Side-chain replacements in a minibinder against a Tissierellia CoA-binding protein

The starting design is a 65-residue minibinder with three helices and an acidic N-terminal loop. It lays that loop and its first helix across the target, a CoA-binding protein from a Tissierellia bacterium. All structures here are predicted, and every binding outcome is computed from their interfaces rather than measured.

Target sequence: MKELIEKALEKKKWAVVGASGNAERFGYKILKHLDRLGYEVYPVNPNYDQISTHKCYPTVGDIPGGVDVVNVVVNPKLSKAMLEEGDFSELSALWFQPGSFNDETIELAKQKNPNVIHGHCVLVEAPPNY

Starting design: NNEDEEEEEYGVSDKEMAEAMIDQIEREGRLNPFLIRLLREAFEVMKKRGEFNIELYRRFLALIQ

In silico complex, binder last:
Amino acid sequence: MKELIEKALEKKKWAVVGASGNAERFGYKILKHLDRLGYEVYPVNPNYDQISTHKCYPTVGDIPGGVDVVNVVVNPKLSKAMLEEGDFSELSALWFQPGSFNDETIELAKQKNPNVIHGHCVLVEAPPNY
Amino acid sequence: NNEDEEEEEYGVSDKEMAEAMIDQIEREGRLNPFLIRLLREAFEVMKKRGEFNIELYRRFLALIQ
């Protein structure tokens, strides 16, 4: 798991599925945190057209040119729905935030891509840069 | 209560996320046990008030380095 996390953090293009325009939500905090660290971030949330300065996409598949890592910040029901509707086979990692998965979610995710990260929060793994 | 369930349906629970972050920091030995206890106590206060303090969170992240 640690090597997979390290490789994922080296990648440039990230989707944040469950990004939010509400600054009090972790979906917003994760998006802005990754943006501040210099990652190319793509918020995904069908309820928003734009979040902060970023165009927001309805699905991961709508992102032009794709992404390297998908960070998942939606409830387990919606995580499953995302996995059933999309193609994740070319990602460097599928990264599930705490509260976004259960055992069924992870089993399905591994069928879509072997590079599944869970039990690790990106805000802990990618601390602020001085 | 169905209203609370509906309001929480899209995103992850902030409470669950914050607890998991503290658990990860403790599990990985990133912070000494005294500071973990202070972080958990601060989190309990924030839960009772219904507010998550982003500044306290950022301070604990800085200690992980």
């Amino acid at each position: 798991m640690k090597e997979l996390i390290e490789k994922a953090l080296e990648k440039k293009k990230w989707a944040v599925v469950g990004a939010s325009g509400n600054a009090e939500r972790f979906g917003y905090k994760i998006l802005k945190h990754l943006d501040r660290l210099g990652y190319e971030v793509y918020p995904v949330n069908p309820n928003y057209d734009q979040i902060s300065t970023h165009k927001c996409y309805p699905t991961v598949g709508d992102i032009p040119g794709g992404v390297d890592v998908v960070n998942v910040v939606v409830n387990p029901k919606l995580s499953k729905a995302m996995l059933e509707e999309g193609d994740f086979s070319e990602l460097s990692a599928l990264w599930f935030q705490p509260g976004s998965f259960n055992d069924e979610t992870i089993e399905l995710a591994k069928q879509k891509n072997p590079n599944v990260i869970h039990g690790h929060c990106v805000l802990v793994e990618a601390p602020p840069n001085y | 209560n169905n209203e609370d369930e509906e309001e929480e349906e899209y995103g992850v629970s902030d409470k669950e996320m914050a607890e998991a972050m503290i658990d990860q920091i403790e599990r990985e030995g990133r912070l000494n046990p005294f500071l973990i206890r202070l972080l958990r106590e601060a989190f309990e206060v924030m839960k009772k008030r219904g507010e998550f303090n982003i500044e306290l969170y950022r301070r604990f992240l800085a200690l992980i380095q």

Residues of the target are always identified as such, and all others belong to the binder. In the loop, Tyr10 rests among target Gly18, Asn45, Pro46, Val74 and Leu78, and Val12 against target Val73, Val74, Gly99 and Ser100. On helix 1, Asp14 forms a salt bridge with target Arg25, Met17 and Met21 meet target Phe26, and Gln24 lies against target His120 and Val124. Beyond the helix, Arg30 pairs with target Glu125. Each mutant is made from, and compared with, the best design so far, called the template.

(1) The mutant with threonine in place of Gln24 is examined for binding, and the predicted result is a loss relative to the template. Besides its packing, Gln24 hydrogen-bonds to target Glu125 and the backbone of target Cys121. The mutant cannot be placed reliably on the target. A short, β-branched side chain may lack the necessary reach and suit the helix less well.

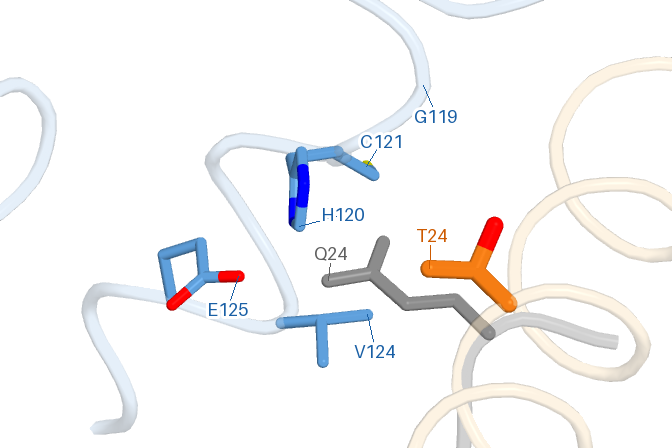
Threonine in place of Gln24, overlaid on the template pose near target His120, Cys121, Val124 and Glu125, with the old side chain gray, the new one orange and target residues blue. Only one of the repeated predictions is pictured each time, with dashes for its possible hydrogen bonds; the text follows the consensus of the predictions, so the two can differ.

(2) Arginine in place of Glu9, lysine in place of Met17 and glutamine in place of Glu28 are together predicted to be unfavorable. In the template, the Glu9 backbone bonds to target Asn75, Met17 lies against target Phe26, Gln97 and Pro98, and Glu28 bonds to target His120. No dependable pose emerges. A charge in the snug methionine site is a plausible cause, although no replacement is tested separately.

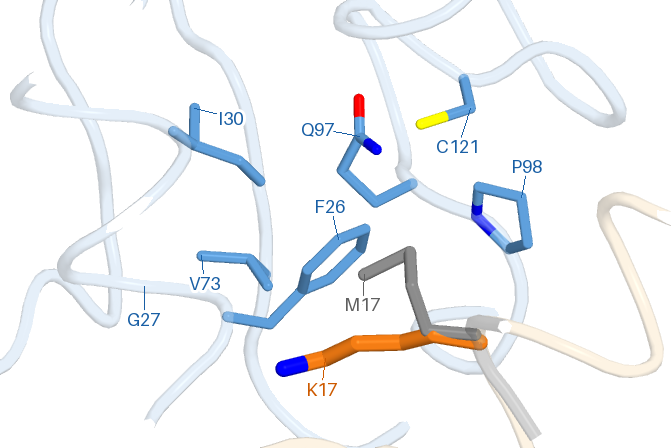
Lysine in place of Met17, with target Phe26, Ile30, Val73, Gln97 and Pro98.

(3) By the model's reckoning, the mutant with leucine in place of Gln24 is a far stronger binder than the template. Leucine gives up the glutamine's hydrogen bonds but stays against target His120 and Val124. The pose shifts: Gly11 gains a backbone bond with target Asn75, and Phe34 on helix 2 reaches target His33 and Leu123, while Asp14 and Ala18 lose contacts around target Arg25 and Phe26. The gain may owe as much to this reseating as to local nonpolar packing. This mutant becomes the template.

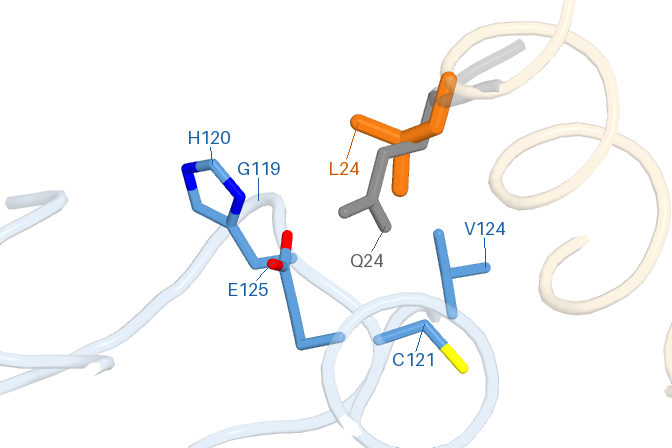
Leucine in place of Gln24, with target His120, Cys121, Val124 and Glu125.

(4) With leucine in place of Phe34, the computed consequence for complex formation is a large loss. The phenyl ring spans target His33, Leu123 and Pro128, whereas leucine meets target Val124 instead. The distant loop also rearranges, gaining a backbone bond to target Val73 but losing those from Glu9 and Tyr10 to target Asn75 and from Val12 to target Arg25. The broad ring probably helps seat the whole binder.

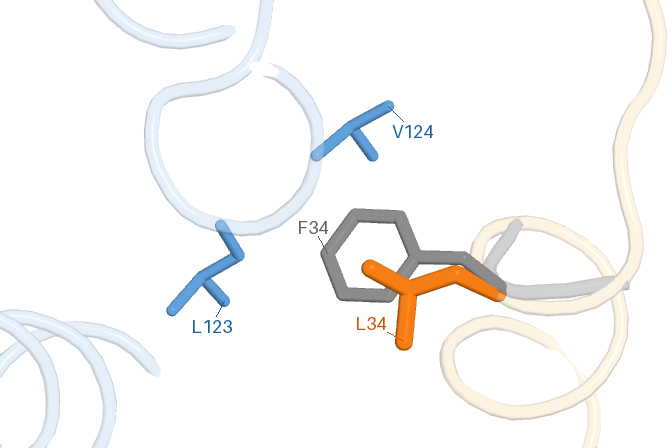
Leucine in place of Phe34, with the template overlaid on the mutant pose beside target Leu123 and Val124.

(5) For glutamine in place of Glu7, lysine in place of Asp14 and phenylalanine in place of Glu41, the predicted binding outlook is strongly negative. Asp14 and Glu41 form salt bridges with target Arg25 and Lys29, respectively, and their successors merely rest against target Glu24 or its neighbor. Position 7, previously without a steady partner, grazes target Arg25. Stripping acidic groups from beside these basic residues probably costs more than the new packing returns.

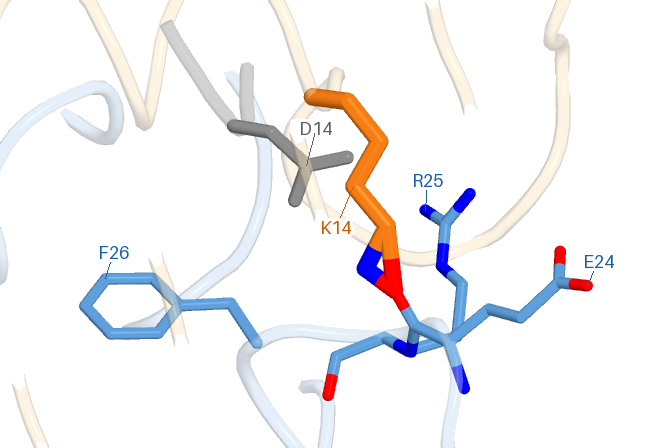
Lysine in place of Asp14, with target Glu24, Arg25 and Phe26.

(6) If arginine were put in place of Glu7, binding would be expected to suffer severely. Glu7 has no persistent partner and the mutant has no reliable pose, so direct contacts do not explain the result. One possibility is that the loop's negative charge acts at a distance, for example on target Arg25.

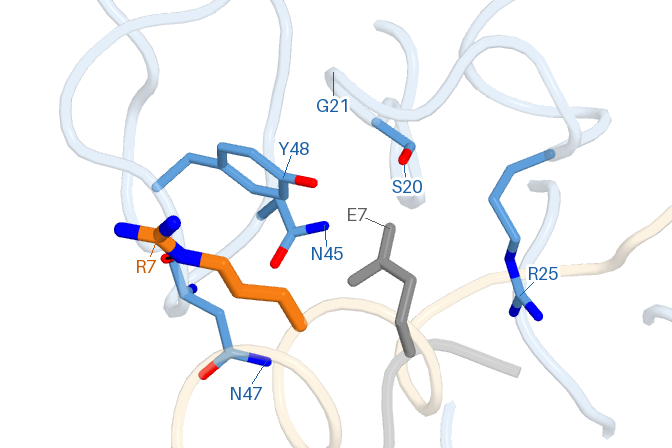
Arginine in place of Glu7, with target Arg25, Asn45, Asn47 and Tyr48.

(7) Binding is modelled with tyrosine in place of Leu35, arginine in place of Lys48 and phenylalanine in place of Arg49, and the result is a large loss. All lie on helix 2. Tyr35 keeps the contact with target Val124 and adds a bond to its backbone, and Arg48 preserves a salt bridge to target Glu24. Phe49 forfeits the bridge from Arg49 to that same glutamate. Either the lost charge or the bulk at position 35 could be responsible.

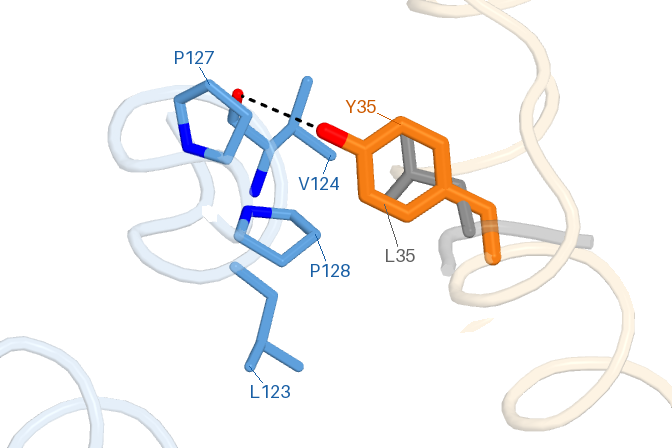
Tyrosine in place of Leu35, with target Leu123, Val124, Pro127 and Pro128.

(8) Isoleucine in place of Arg49 is computed to be highly unfavorable. Arg49 pairs with target Glu24, despite lying near the like charge of target Arg25, and the mutant's placement is uncertain. A purely hydrocarbon side chain seems poorly matched to this charged stretch of the target.

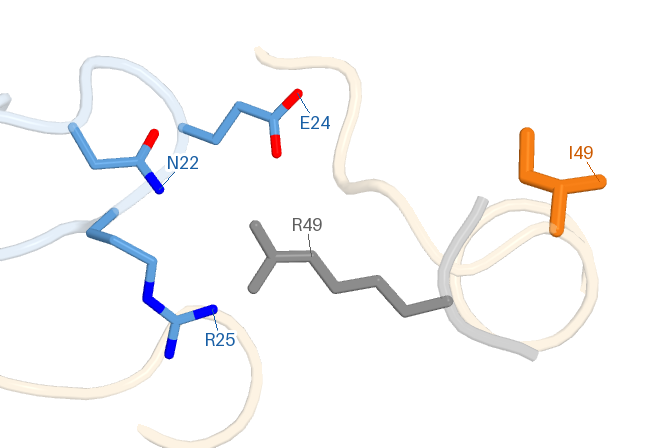
Isoleucine in place of Arg49, overlaid on the template pose near target Asn22, Glu24 and Arg25.

(9) As modelled, the mutant with histidine in place of Leu35 is a much weaker binder than the template. Histidine still touches target Val124 and adds a hydrogen bond to the backbone of target Leu123, but Tyr10 loses its contact with target Gly18 and its backbone bond with target Asn75. As in mutant 7, an added bond here accompanies a poorer result, suggesting that aliphatic fit matters more.

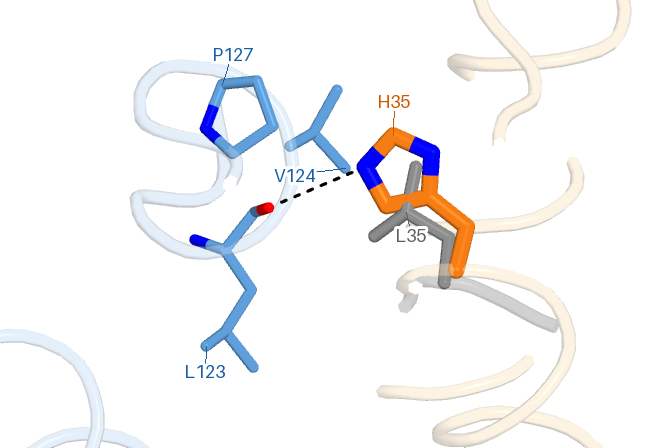
Histidine in place of Leu35, with target Leu123, Val124 and Pro127.

(10) Isoleucine in place of Gly11 brings a predicted loss in complex formation. The glycine's backbone bond with target Asn75 gives way to packing against target Arg25, and neighboring Tyr10 leaves target Gly18, Asn45 and Pro46. Glycine probably permits a loop conformation that a branched residue cannot easily adopt.

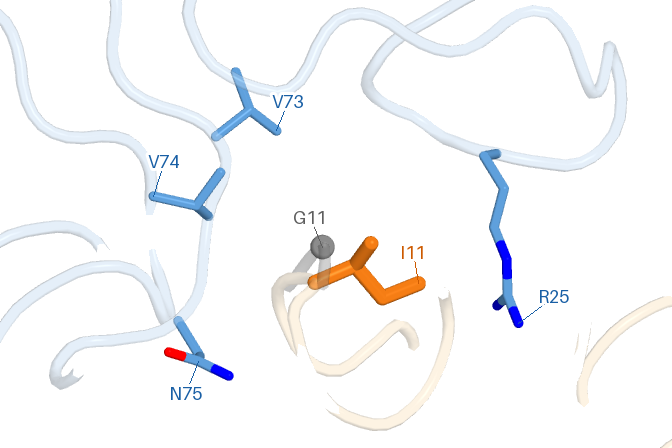
Isoleucine in place of Gly11, with target Arg25, Val73, Val74 and Asn75.

(11) With proline in place of Asp14, glutamine in place of Leu24 and isoleucine in place of Val45, the computed outlook is roughly neutral, and the template is retained. Pro14 loses the salt bridge to target Arg25, Gln24 recovers its bonds to target Cys121 and Glu125, and Ile45 meets target Glu24 as valine does. The effects may cancel, or each may be small.

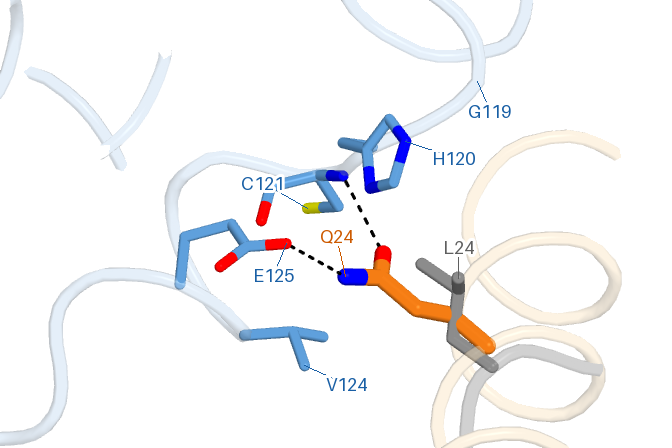
Glutamine in place of Leu24, with target His120, Cys121, Val124 and Glu125.

(12) Were serine put in place of Glu7, tryptophan in place of Glu8 and tyrosine in place of Asp14, predicted binding would be badly compromised. Neither glutamate has a steady partner in the template. In a shifted pose, Trp8 occupies much of the Tyr10 site, and Tyr10 loses target Gly18 and Asn45. Tyr14 trades the salt bridge for contact with target Phe26 and a bond to the backbone of target Glu24. Competition between the rings and the loss of negative charge are both plausible causes.

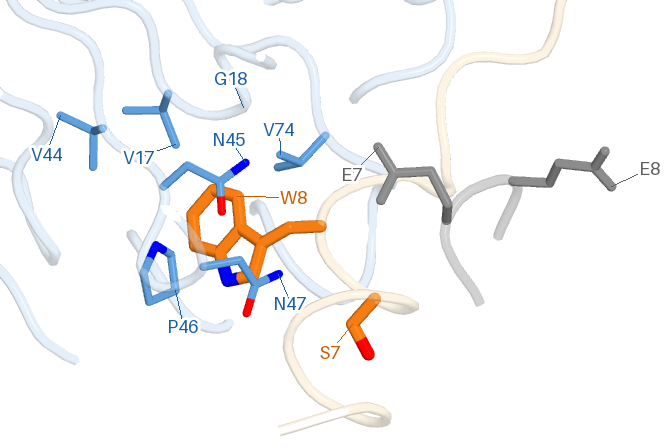
Tryptophan in place of Glu8 and serine in place of Glu7, with the template overlaid on the mutant pose near target Val17, Gly18, Asn45, Pro46 and Val74.

(13) The mutant with serine in place of Ala42 is examined, and the predicted result is near parity with the template, which is kept. Both residues lie against target Phe26 from helix 2, so this site apparently accepts a small side chain with or without a hydroxyl.

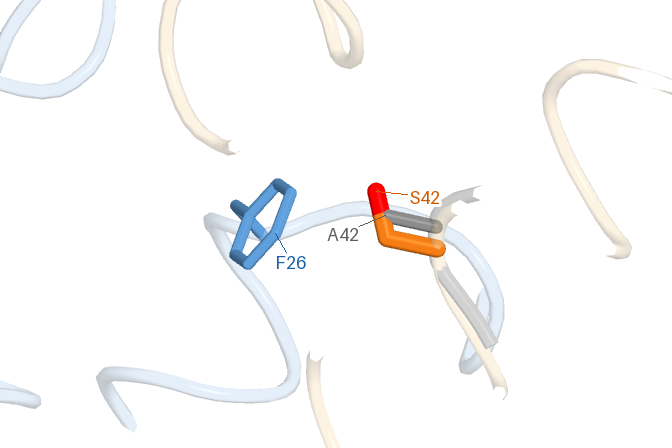
Serine in place of Ala42, beside target Phe26.

(14) Glutamine in place of Met21 is predicted to be very unfavorable. Methionine fills a nonpolar patch formed by target Phe26, Cys121 and Val124, and no trustworthy pose is found for the mutant. Because glutamine is similar in length, the likely problem is the burial of a polar amide.

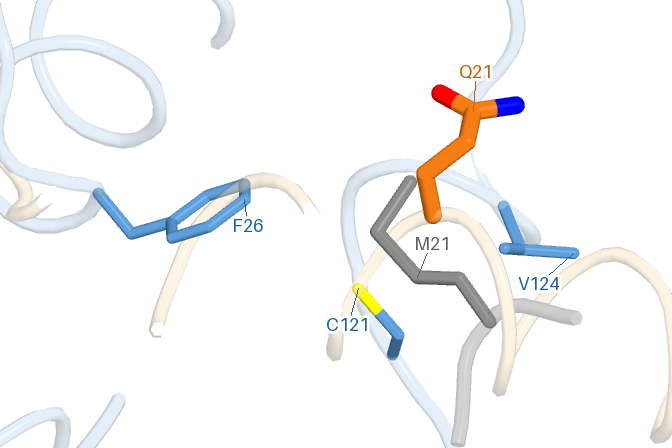
Glutamine in place of Met21, overlaid on the template pose near target Phe26, Cys121 and Val124.

(15) By the model's estimate, leucine in place of Glu8, glutamine in place of Arg30 and phenylalanine in place of Leu35 make a far weaker binder. In the template, Glu8 has no lasting contact, Arg30 pairs with target Glu125 and Leu35 touches target Val124. The mutant's pose is unresolved. It removes a loop charge and a salt bridge and again puts a ring at position 35, any of which might contribute.

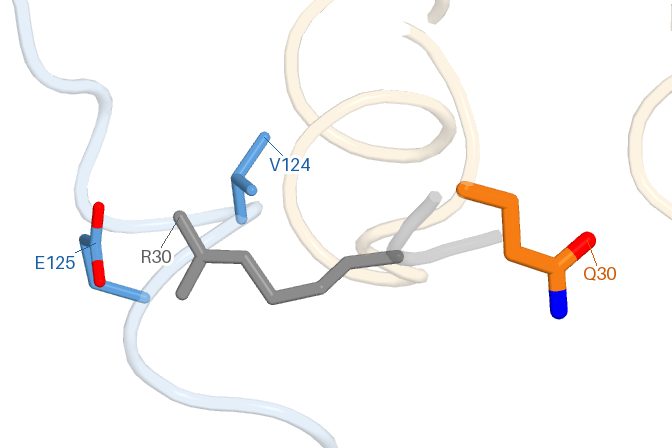
Glutamine in place of Arg30, overlaid on the template pose near target Val124 and Glu125.

(16) For serine in place of Ala20, the modelled consequence is a large loss in complex formation. The alanine methyl group sits against target Pro98, and the mutant cannot be positioned with confidence. In contrast to position 42, this site may leave a hydroxyl without room or a bonding partner.

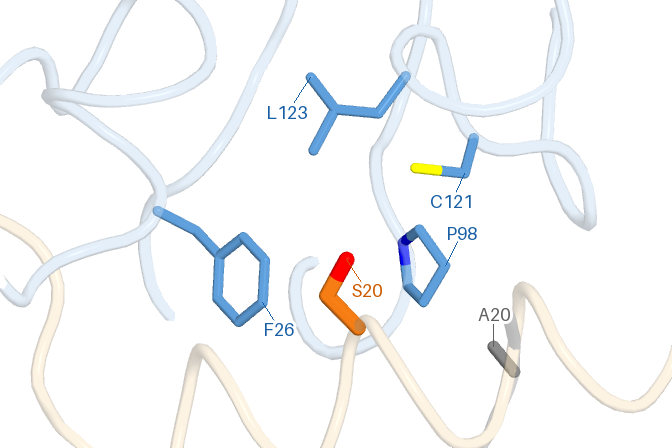
Serine in place of Ala20, overlaid on the template pose near target Phe26, Pro98, Cys121 and Leu123.

(17) For arginine in place of Glu41, tyrosine in place of Val45 and glutamine in place of Arg49, the predicted outlook is about neutral, and the template stands. The bridge from Glu41 to target Lys29 disappears, as do those from Lys48 and Arg49 to target Glu24. However, Arg41 now pairs with target Glu24, and Tyr45 covers target Glu24 and Arg25. These contacts may compensate, which would explain why losing Arg49 is tolerated here but not in mutant 8.

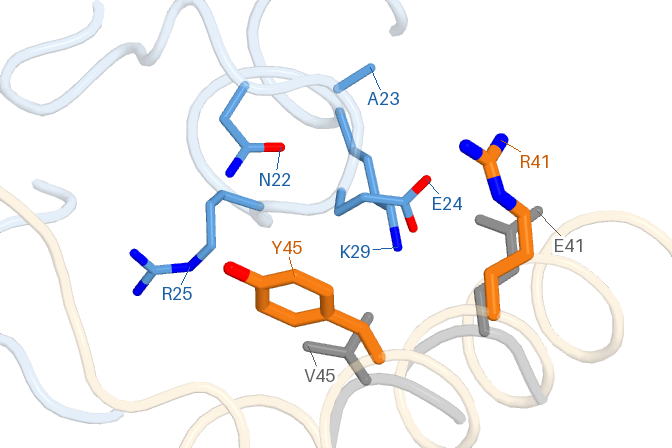
Tyrosine in place of Val45 and arginine in place of Glu41, with target Glu24, Arg25 and Lys29.

(18) If alanine were put in place of Glu16, asparagine in place of Leu24 and lysine in place of Arg30, binding would be expected to fall sharply. The original residues contact, in turn, target Gly99, target His120 and Val124, and target Glu125. No credible pose is available to apportion the loss, though asparagine, like threonine, may be too short for position 24.

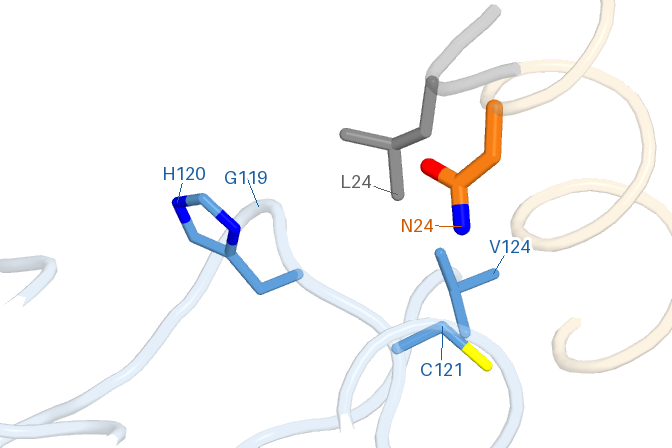
Asparagine in place of Leu24, overlaid on the template pose near target His120, Cys121 and Val124.

(19) Binding is examined with aspartate in place of Glu7, glycine in place of Ala20 and glutamine in place of Leu24, and the computed result is a gain over the template. Asp7 keeps the negative charge, still without a steady partner, and Gly20 only brushes target Pro98. Gln24 again bonds to target Cys121 and Glu125. Val12 gains a backbone bond with target Val73, Arg27 bonds to the backbone of target Gly119, and Arg30 meets target Val124. Meanwhile, Tyr10 loses its bond with target Asn75, and Met21 its contact with target Val124. Glycine may let helix 1 settle differently, but no single replacement can be credited. All three are carried forward.

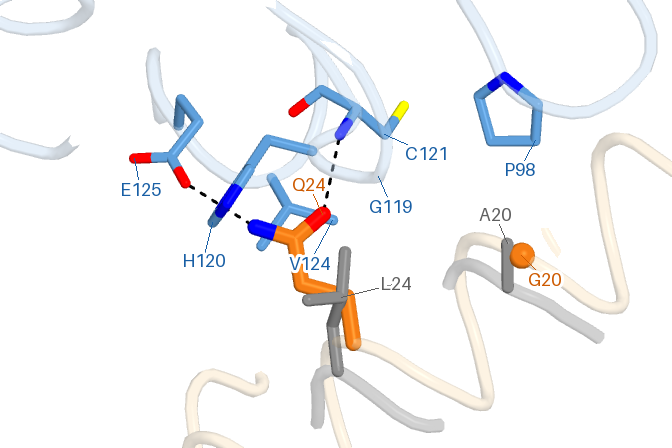
Glutamine in place of Leu24 and glycine in place of Ala20, with target Pro98, His120, Cys121, Val124 and Glu125.

Mutant 19 is the best design overall: NNEDEEDEEYGVSDKEMAEGMIDQIEREGRLNPFLIRLLREAFEVMKKRGEFNIELYRRFLALIQ

Its modelled interface is confident, and it is predicted to bind far better than the starting design. Because position 24 has returned to glutamine, it differs from the start only by aspartate in place of Glu7 and glycine in place of Ala20. Neither makes substantial contact, yet helix 2 now lies along the target, which suggests that the pair acts indirectly on how the binder sits.

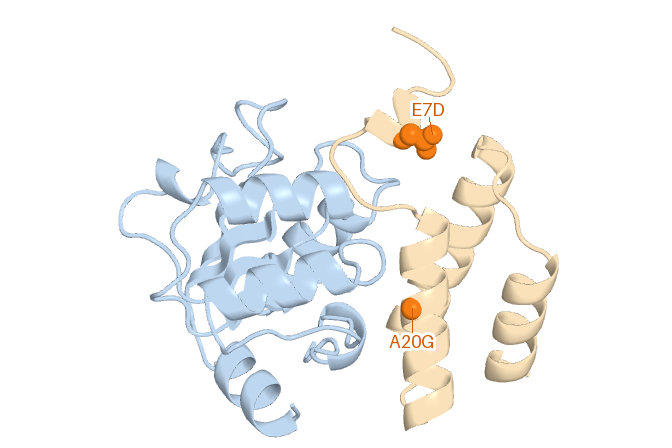
The whole final complex, with the target pale blue, the binder pale orange and side chains that differ from the start as orange spheres.

For this target, the predictions favor a nonpolar center, with Met17 and Met21 against target Phe26, an aromatic ring at position 34 and an aliphatic leucine at 35 beside target Leu123 and Val124. In the loop, they favor Tyr10 and Val12 flanking a glycine whose backbone pairs with target Asn75, and an acidic residue at position 7. Position 20 does best small and without a hydroxyl, position 42 accepts alanine or serine, and position 24 accepts leucine or glutamine depending on its surroundings. Complementary charges line the rim, with Asp14, Arg30, Glu41 and Lys48 facing target Arg25, Glu125, Lys29 and Glu24, although some of these pairs can be exchanged for other contacts. The predictions disfavor polar replacements for the methionines, short polar residues at 24, rings at 35, hydrophobic residues at 49, a branched side chain at 11 and a less acidic N-terminal loop.